Building a nanobody against an Alteromonas antitoxin-family protein, mutant by mutant

The target is an MbcA/ParS/Xre antitoxin family protein from Alteromonas, and the binder is a nanobody. Residues are counted straight along each chain.

Target sequence: MRENHNIITSDGLAIELREFFENDEQLMNEWINTPLPILEGQKPAELFGNVEGREKLMHVLGLMKNGDTA

Starting nanobody: QVQLQESGGGLVQAGGSLRLSCAASGTISSVKAMGWYRQAPGKEREFVAAILVNVIKRYADSVKGRFTISRDNAKNTVYLQMNSLKPEDTAVYYCAVSKSWRLSVSSVDYWGQGTQVTVSS

Here is the predicted structure of the unmutated complex.
């Protein structure tokens, strides 16, 4: 675990999300509590608790940054 | 350079329904919001509805419960389902995209040419 230099932490993910939403806390909180089709109906908030979930969210964030959410 | 093409406008009796479509083409990276604004004769253009990050929906108070915005991600197309139409909904409806999360008219980066919606009593 400690040998994985690219582990995505909850704090690191939260920083990336705040940057993307330009610190609009209301919009960001609404998004993290919205069931997303790309997450098979899960809410982003449900994925913060483990590394696999956070990796999935970082992938989704990358798609959103490129204007691609399909 | 984003081009927006609206369709689906027309004449409808009060209480009726219309569905507007807006197809987006061009360089759509960085688009954060897509939505609809409207302008009645002699009035300022006003916000109607928008979809942010393809999932978060915003509505003007005057249309909540009657209008529904949706998006087909595969086609870069947004739809506005307008139910229970009233004469005061008569306007030119404009598709719009923004590279910011703001929904004010001044925050819109690209406009469509508009489609006329006329609601007769």
């Amino acid at each position: 675990m400690r040998e994985n230099h690219n582990i995505i932490t909850s704090d690191g993910l939260a920083i990336e999300l705040r940057e993307f939403f330009e610190n609009d806390e209301q919009l960001m909180n609404e998004w993290i509590n919205t069931p997303l089709p790309i997450l098979e109906g899960q809410k982003p908030a449900e994925l913060f608790g483990n590394v696999e979930g956070r990796e999935k969210l970082m992938h989704v964030l990358g798609l959103m940054k490129n204007g691609d959410t399909a | 350079q984003v081009q927006l093409q609206e369709s689906g406008g027309g004449l409808v009796q009060a209480g009726g329904s219309l569905r507007l479509s807006c197809a987006a083409s061009g360089t759509i990276s960085s688009v954060k919001a897509m939505g609809w604004y409207r302008q009645a004769p002699g009035k300022e253009r006003e916000f109607v509805a928008a979809i942010l990050v393809n999932v978060i929906k915003r509505y003007a108070d005057s249309v909540k419960g009657r209008f529904t915005i949706s998006r087909d991600n595969a086609k870069n197309t947004v739809y506005l389902q307008m139910n229970s139409l009233k004469p005061e909904d008569t306007a030119v409806y404009y598709c719009a995209v923004s590279k910011s999360w703001r929904l004010s008219v001044s925050s819109v980066d690209y406009w469509g040419q508009g489609t006329q919606v006329t609601v007769s009593s």

Every structure and every outcome below was computed by structure prediction; none was measured in a laboratory.

The first mutant was S29R/I56V. Ser29, in the first binding loop (CDR1), lay against the target's Asn66. Ile56, in CDR2, was buried against the target's Leu27, Glu30 and Trp31. The mutant came out behind in the prediction, so the starting nanobody remained the working design. Arg29 only grazed Asn66, while Val56 kept all three of its neighbors and nearby Val55 picked up Thr34 of the target. The contacts explain little here; valine is slightly smaller than isoleucine and may fill the space less well.

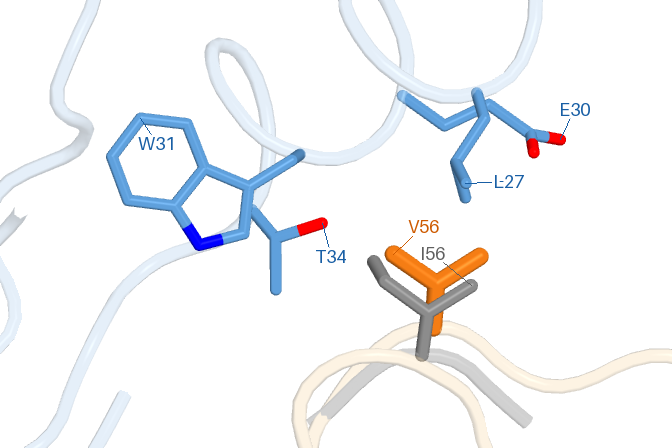
Close-up of I56V, with the old side chain in gray, the new one in orange and the target's Leu27, Glu30, Trp31 and Thr34 in blue. Dashes in these pictures mark polar contacts in a single prediction; the text counts only contacts that most of the models share.

Next was S29D/V55S, again built on the starting nanobody. Ser29 still touched the target's Asn66, and Val55 in CDR2 sat against the target's Leu36. This mutant was predicted to destabilize the complex and was set aside. The nanobody settled in a different pose, in which neither Asp29 nor Ser55 held a lasting contact. Serine is polar and smaller than valine, so it probably offers less to a greasy neighbor like Leu36, though the two mutations cannot be separated.

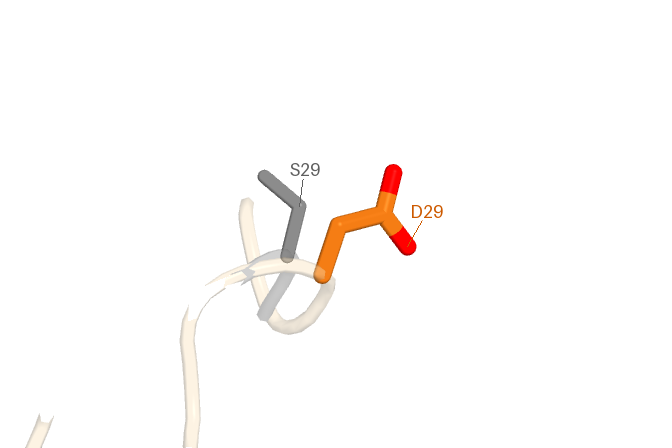
Close-up of S29D, with the old binder laid onto the new pose and no target residue close enough to be drawn.

I28V/L52A followed. Ile28 in CDR1 made only a loose contact with the target's Gly67, while Leu52 in CDR2 was pressed against the target's Leu27. The prediction put the pair behind, and the working design did not change. Both new side chains lost their contacts. The nanobody's Arg102 gained a salt bridge with the target's Asp24, but that did not make up the difference. Alanine is probably too short to replace leucine's hydrophobic contact with Leu27.

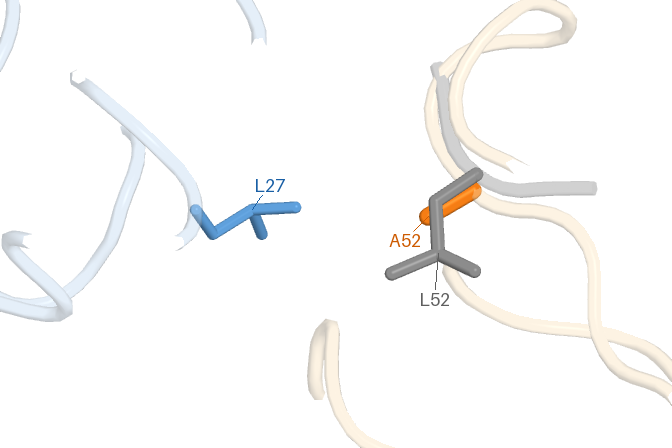
Close-up of L52A beside the target's Leu27.

S29R returned in S29R/W101F, this time with a change in CDR3. Trp101 lay across the target's Phe20, Phe21, Glu22 and Leu27, and its side chain hydrogen-bonded to the backbone of Phe20. This mutant came out ahead in the prediction and became the working design. Phe101 kept all four neighbors, and its own backbone now hydrogen-bonded to Glu22. Arg29 touched the target's Lys65 and Asn66 only lightly, and the nanobody's Val53 lost Trp31. Phenylalanine keeps the aromatic character while being smaller, which may suit this patch, but the gain belongs to the pair.

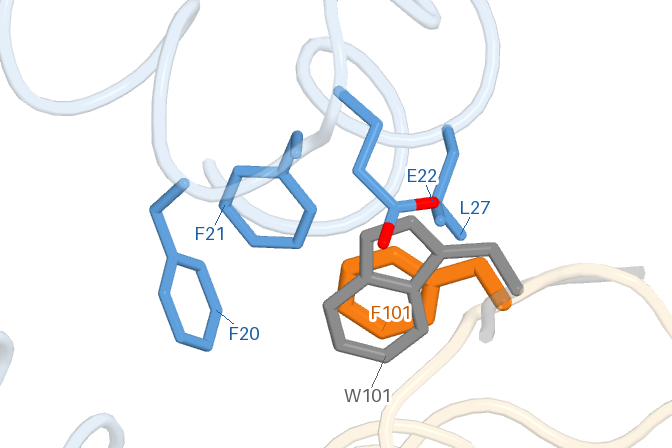
Close-up of W101F with the target's Phe20, Phe21, Glu22 and Leu27.

On that background came V53A/N54Y/K99Y. Val53 in CDR2 touched the target's Phe20, Phe21 and Met64. Its neighbor Asn54 both hydrogen-bonded to and lay against Thr69, and Lys99 in CDR3 sat loosely near Glu22. The triple mutant was predicted to stabilize the complex, and all three mutations were carried forward. Ala53 kept only Phe21, whereas Tyr54 covered Met64 and Thr69, with its side chain hydrogen-bonded to the backbone of Met64. Tyr99 was as loosely placed as the lysine before it. Elsewhere, Ile28 now rested on Gly67 and Arg29 hydrogen-bonded to Asn66. Tyrosine's larger surface is a plausible contributor, but three mutations arrived together.

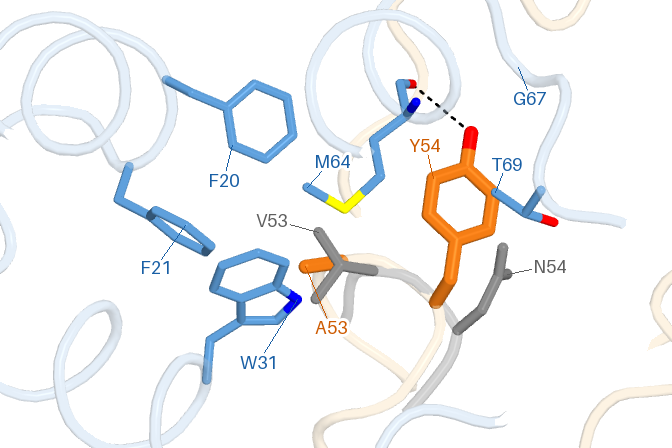
Close-up of V53A and N54Y with the target's Phe20, Phe21, Trp31, Met64, Gly67 and Thr69.

Y54N then put asparagine back at position 54 and changed nothing else, giving up Tyr54's contacts with the target's Met64 and Thr69. It came out behind in the prediction, so Tyr54 stayed. Asn54 made only slight contact with those two residues, and Arg29 lost its hydrogen bond to Asn66. The likely reason is size: asparagine has no aromatic ring to spread over this surface.

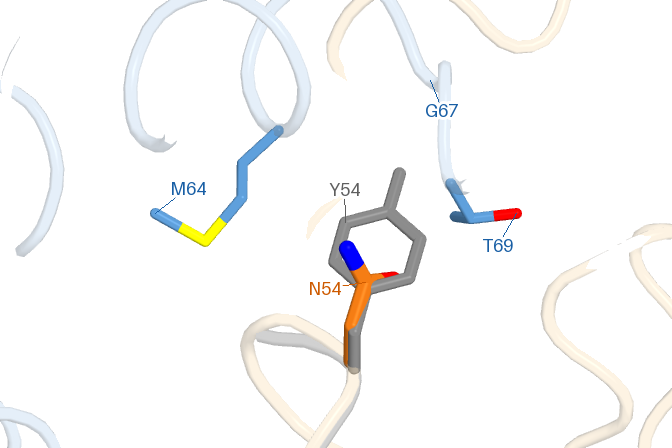
Close-up of Y54N with the target's Met64, Gly67 and Thr69.

A53I/Y99F/F101M changed two loops at once. Ala53 touched the target's Phe21, Tyr99 was loosely near Glu22, and Phe101 covered Phe20, Phe21, Glu22 and Leu27 while its backbone hydrogen-bonded to Glu22. The mutant fell far behind in the prediction and was dropped. Ile53 actually reached more of the target (Phe20, Phe21 and Trp31), and Arg102 formed a salt bridge with Glu22. But Met101 lost Glu22, Phe99 touched nothing steadily, and contacts made by Ile28, Ser30 and Lys32 disappeared. Methionine lacks an aromatic ring, which may matter between two target phenylalanines; the trio does not show which mutation did the damage.

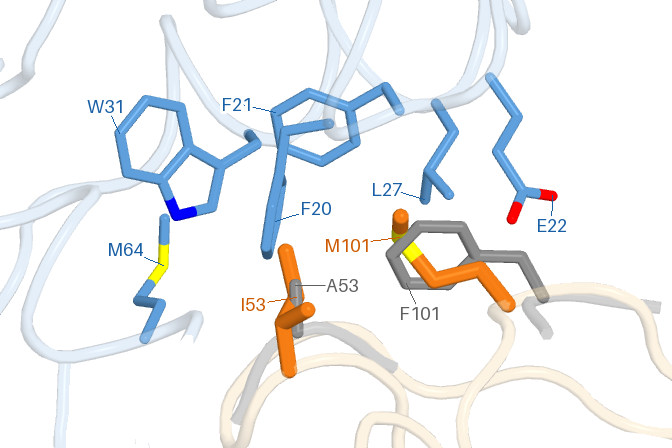
Close-up of F101M and A53I with the target's Phe20, Phe21, Glu22, Leu27, Trp31 and Met64.

A53P/Y54T/S100L also altered Ala53, which lay against the target's Phe21, and Tyr54, which covered Met64 and Thr69 and hydrogen-bonded to the Met64 backbone. Ser100 in CDR3 brushed Glu22. The complex was predicted to be strongly destabilized, and the working design stood. Pro53 moved to Phe20 and Met64, Thr54 hydrogen-bonded to Trp31 while still touching Met64 and Thr69, and Leu100 had no steady partner. Val55 lost both Thr34 and Leu36, and Lys32 lost its hydrogen bond to the Phe20 backbone. Proline is rigid and may have disturbed the loop, but this remains a guess with three mutations present.

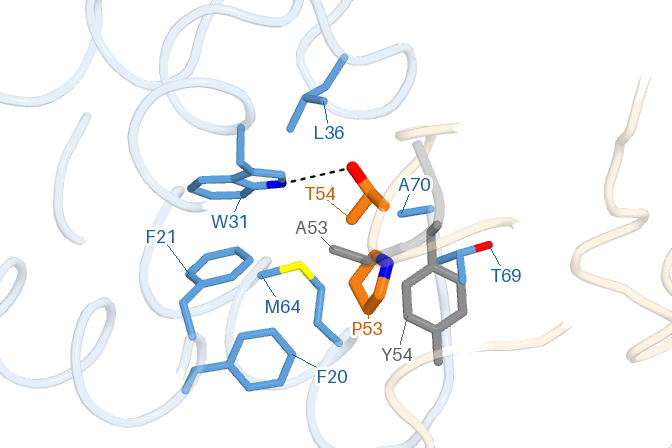
Close-up of Y54T and A53P with the target's Phe20, Phe21, Trp31, Leu36, Met64, Thr69 and Ala70.

S30G was a single mutation in CDR1. Ser30 met the target through its backbone, which hydrogen-bonded to the backbone of Lys65. The mutant came out ahead in the prediction, and Gly30 joined the working design. The backbone hydrogen bond was still there, and no other contact changed, so the contacts do not explain the gain. They do show that the serine side chain was not needed for that bond.

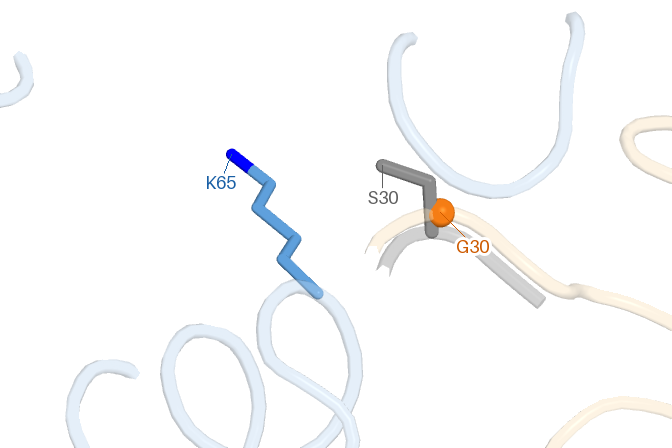
Close-up of S30G beside the target's Lys65.

I28S/R58I/Y99I came next. Ile28 rested on the target's Gly67, Arg58 in CDR2 formed a salt bridge with Glu30, and Tyr99 sat loosely by Glu22. This mutant came out far behind in the prediction and was not kept. Ser28 still touched Gly67 and Ile99 was as loosely placed as before, but Ile58 had no steady contact at all. Losing the charge pairing with Glu30 is the clearest change and a likely part of the cause.

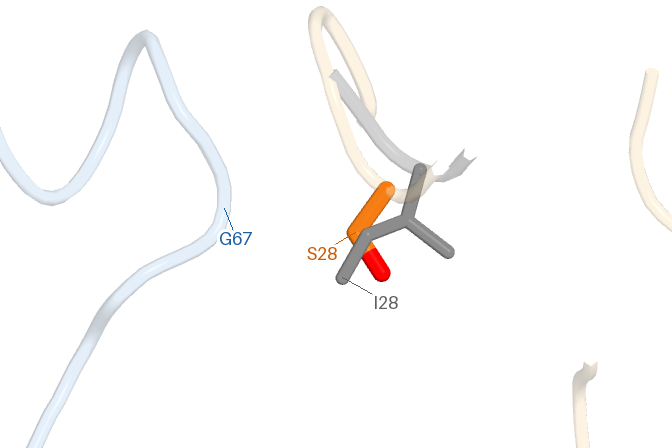
Close-up of I28S beside the target's Gly67.

S100D changed only Ser100, which had a weak contact with the target's Glu22. In the prediction it was level with the working design, which was kept. Asp100 had the same weak contact. Two negative charges might be expected to repel each other, but the side chain is probably too loosely engaged for that to count.

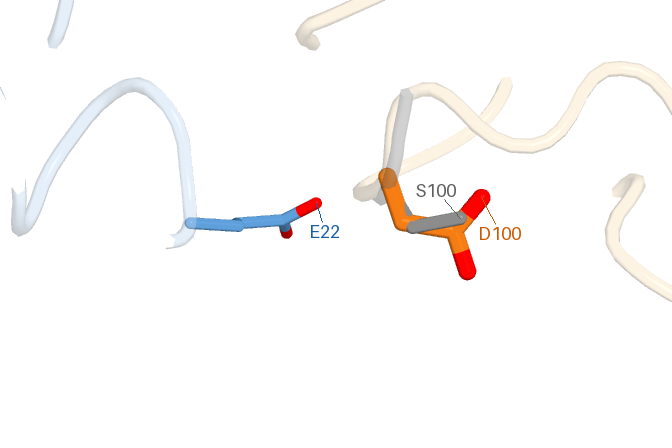
Close-up of S100D beside the target's Glu22.

I56K/F101M paired two central positions. Ile56 was buried against the target's Leu27, Glu30 and Thr34; Phe101 covered Phe20, Phe21, Glu22 and Leu27, with its backbone hydrogen-bonded to Glu22. The mutant was predicted to destabilize the complex severely. No dependable placement of the nanobody emerged, so there are no new contacts to read. A charged lysine may be a poor replacement for isoleucine beside Leu27, but the loss of Phe101 could matter as much.

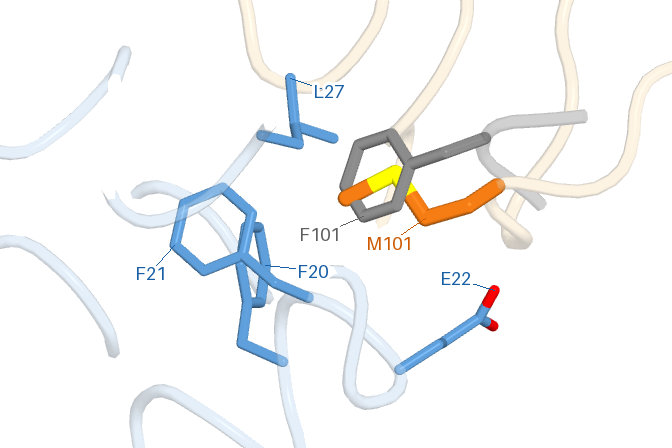
Close-up of F101M with the target's Phe20, Phe21, Glu22 and Leu27.

L52I/Y54N/R58H made three changes within CDR2. Leu52 was pressed against the target's Leu27, Tyr54 covered Met64 and Thr69 and hydrogen-bonded to the Met64 backbone, and Arg58 held its salt bridge with Glu30. The mutant trailed the working design by a wide margin in the prediction. Ile52 still reached Leu27, Asn54 kept only Thr69, and His58 hydrogen-bonded to Glu30 in place of the salt bridge. Lys32 lost its contacts with Phe20, and Ile56 lost Leu27. Since Y54N alone had already fallen behind, it probably contributed; the other shares are unknown.

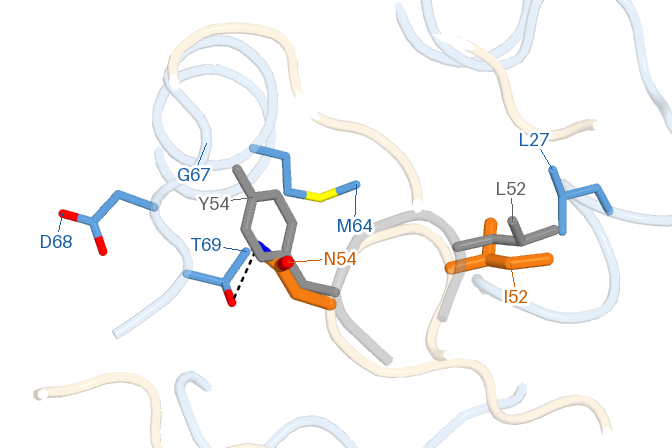
Close-up of Y54N and L52I with the target's Leu27, Met64, Gly67, Asp68 and Thr69.

K32L/Y54F/V55F spanned CDR1 and CDR2. Lys32 did three jobs: a salt bridge with the target's Glu22, a hydrogen bond to the Phe20 backbone, and contact with Phe20 itself. Tyr54 covered Met64 and Thr69, and Val55 sat against Thr34 and Leu36. The triple mutant was predicted to destabilize the complex by a large amount. Leu32 kept only the contact with Phe20. Phe54 touched Met64, Gly67 and Thr69, while Phe55 spread over Leu36, Pro37, Ile38 and Met64. Phe101 lost its backbone hydrogen bond to Glu22. Leucine has no charge to offer Glu22, a likely part of the loss.

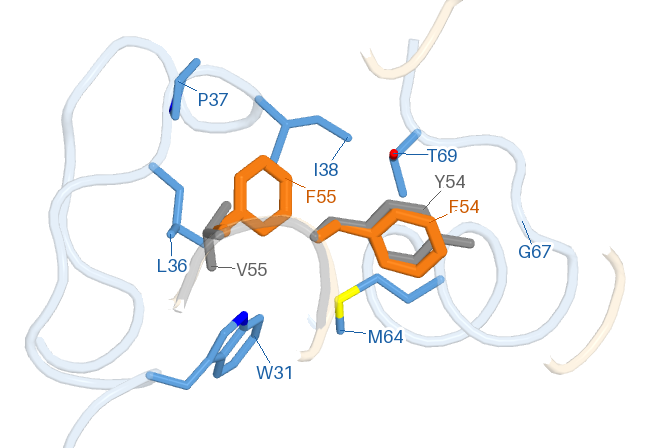
Close-up of V55F and Y54F with the target's Trp31, Leu36, Pro37, Ile38, Met64, Gly67 and Thr69.

K32Y/L52P/Y54V removed the same Lys32 contacts with the target's Glu22 and Phe20, along with Leu52's contact with Leu27 and Tyr54's cover over Met64 and Thr69. It came out far behind in the prediction. The model gave no reliable pose, so the new side chains cannot be assigned partners. Tyrosine cannot replace lysine's positive charge opposite Glu22, but any of the three mutations might be responsible.

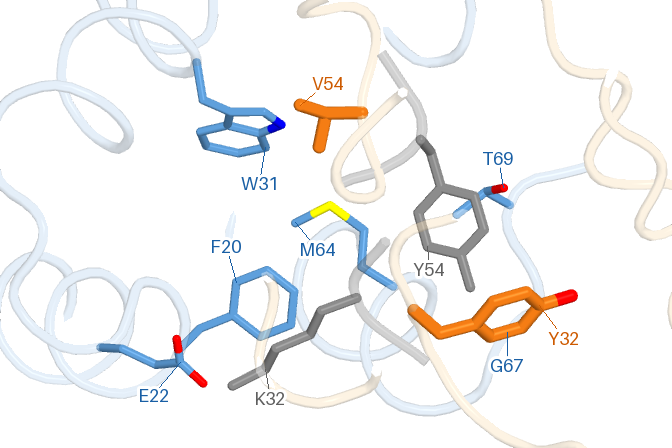
Close-up of Y54V and K32Y, the variant laid onto the earlier design's pose, with the target's Phe20, Glu22, Trp31, Met64, Gly67 and Thr69.

Y54N/F101W/S107D restored two of the starting residues and added a change in CDR3. Tyr54 and Phe101 had their usual contacts, with the target's Met64 and Thr69 and with its Phe20, Phe21, Glu22 and Leu27, while Ser107 touched nothing steadily. The mutant came out behind in the prediction. Asn54 hydrogen-bonded to the Asp68 backbone, and Trp101 kept its four neighbors and regained the side-chain hydrogen bond to the Phe20 backbone. Asp107 stayed out of contact, and Lys32 lost its contacts with Phe20. The missing ring at position 54 probably accounts for some of the deficit; this mutant does not settle how Trp101 compares with Phe101.

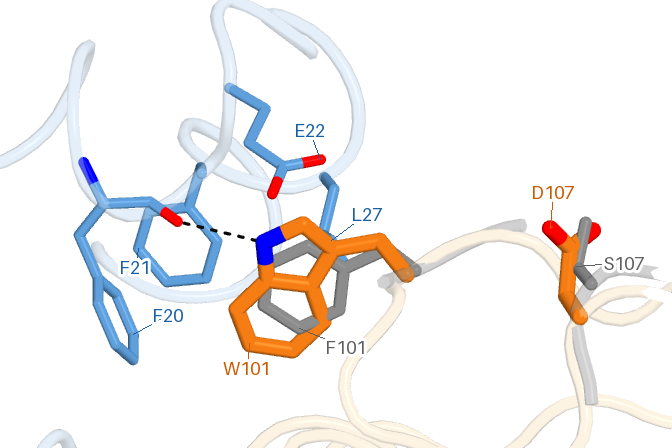
Close-up of F101W and S107D with the target's Phe20, Phe21, Glu22 and Leu27.

Y54F tested the same position alone, removing the hydroxyl group that let Tyr54 hydrogen-bond to the target's Met64 backbone. The prediction showed no real difference, and the working design kept its tyrosine. Phe54 touched Met64, Gly67 and Thr69. The aromatic ring therefore seems to matter more here than the hydrogen bond.

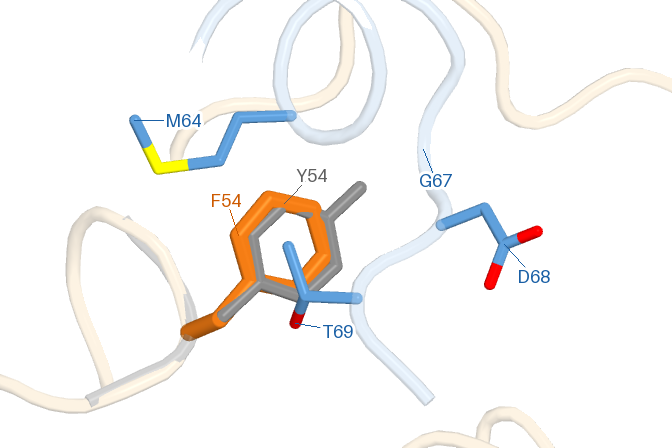
Close-up of Y54F with the target's Met64, Gly67, Asp68 and Thr69.

V55L lengthened the side chain that sat against the target's Thr34 and Leu36. This single mutation was predicted to destabilize the complex strongly. Leu55 was still listed against the same two residues, so the contacts alone do not account for the loss. Leucine is a little larger than valine, and the space may be too tight for it.

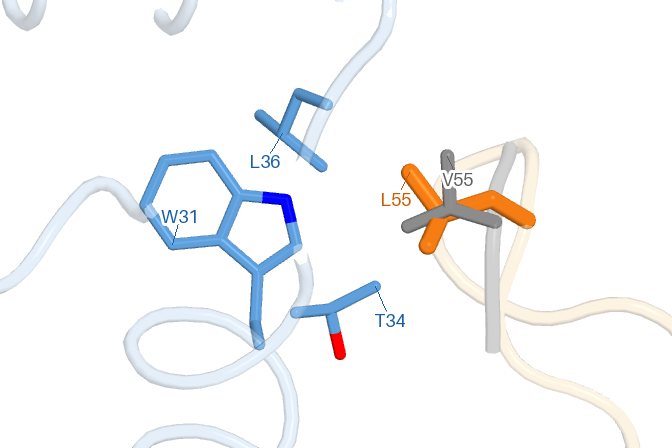
Close-up of V55L with the target's Trp31, Thr34 and Leu36.

L52V trimmed the side chain that pressed against the target's Leu27. It came out behind in the prediction, and Leu52 was retained. Val52 only skimmed Leu27, which fits a simple reading: the shorter side chain fills less of the space.

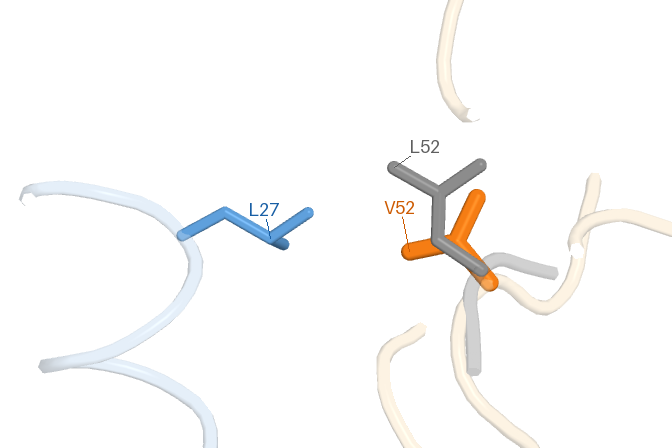
Close-up of L52V beside the target's Leu27.

The overall best was therefore the S30G mutant, which differs from the starting nanobody by S29R, S30G, V53A, N54Y, K99Y and W101F. It is predicted to be far better than the start, with a confidently modelled interface.

Final nanobody: QVQLQESGGGLVQAGGSLRLSCAASGTIRGVKAMGWYRQAPGKEREFVAAILAYVIKRYADSVKGRFTISRDNAKNTVYLQMNSLKPEDTAVYYCAVSYSFRLSVSSVDYWGQGTQVTVSS

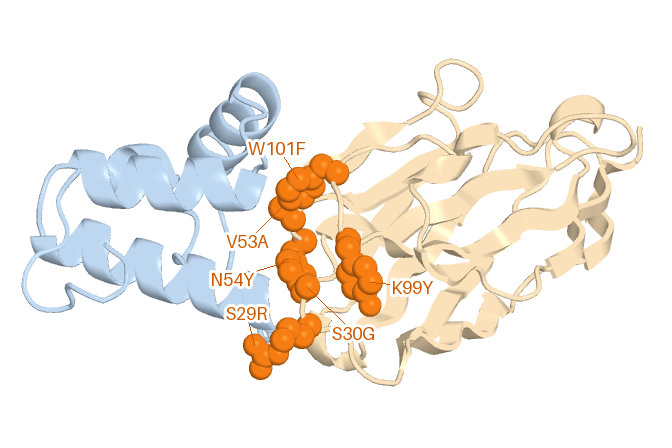
The whole final complex, with the target in pale blue, the binder in pale orange and the side chains that differ from the start as orange spheres.

What does this target want from a binder? The predictions favor an aromatic residue at position 54, over the target's Met64 and Thr69: tyrosine and phenylalanine were equivalent, and asparagine alone was worse. They also favor hydrophobic side chains of a particular size in CDR2. Leu52 suits the target's Leu27 better than the shorter valine, and Val55 suits Thr34 and Leu36 far better than the longer leucine. Glycine at position 30 is favored over serine, with a backbone hydrogen bond to Lys65 in either case.

Other preferences are less certain, because those positions changed only in company. Phe101 appears to be a good aromatic cover for Phe20, Phe21 and Leu27; both mutants with methionine there did badly, while tryptophan remains unresolved. Positive charge is worth keeping at Lys32, opposite Glu22, and at Arg58, opposite Glu30, since every mutant that lost either one fell far behind. Ile56 is best left hydrophobic, and small Ala53 is a sensible choice, though neither was isolated. Arg29 can hydrogen-bond to Asn66, but its own value is unproven.

The things to avoid are a small polar residue at 54, a shortened side chain at 52 and extra bulk at 55. Position 100 looks more forgiving, as aspartate there changed nothing. Good contacts on paper are not enough, either: Leu55 kept its neighbors and still fell far behind.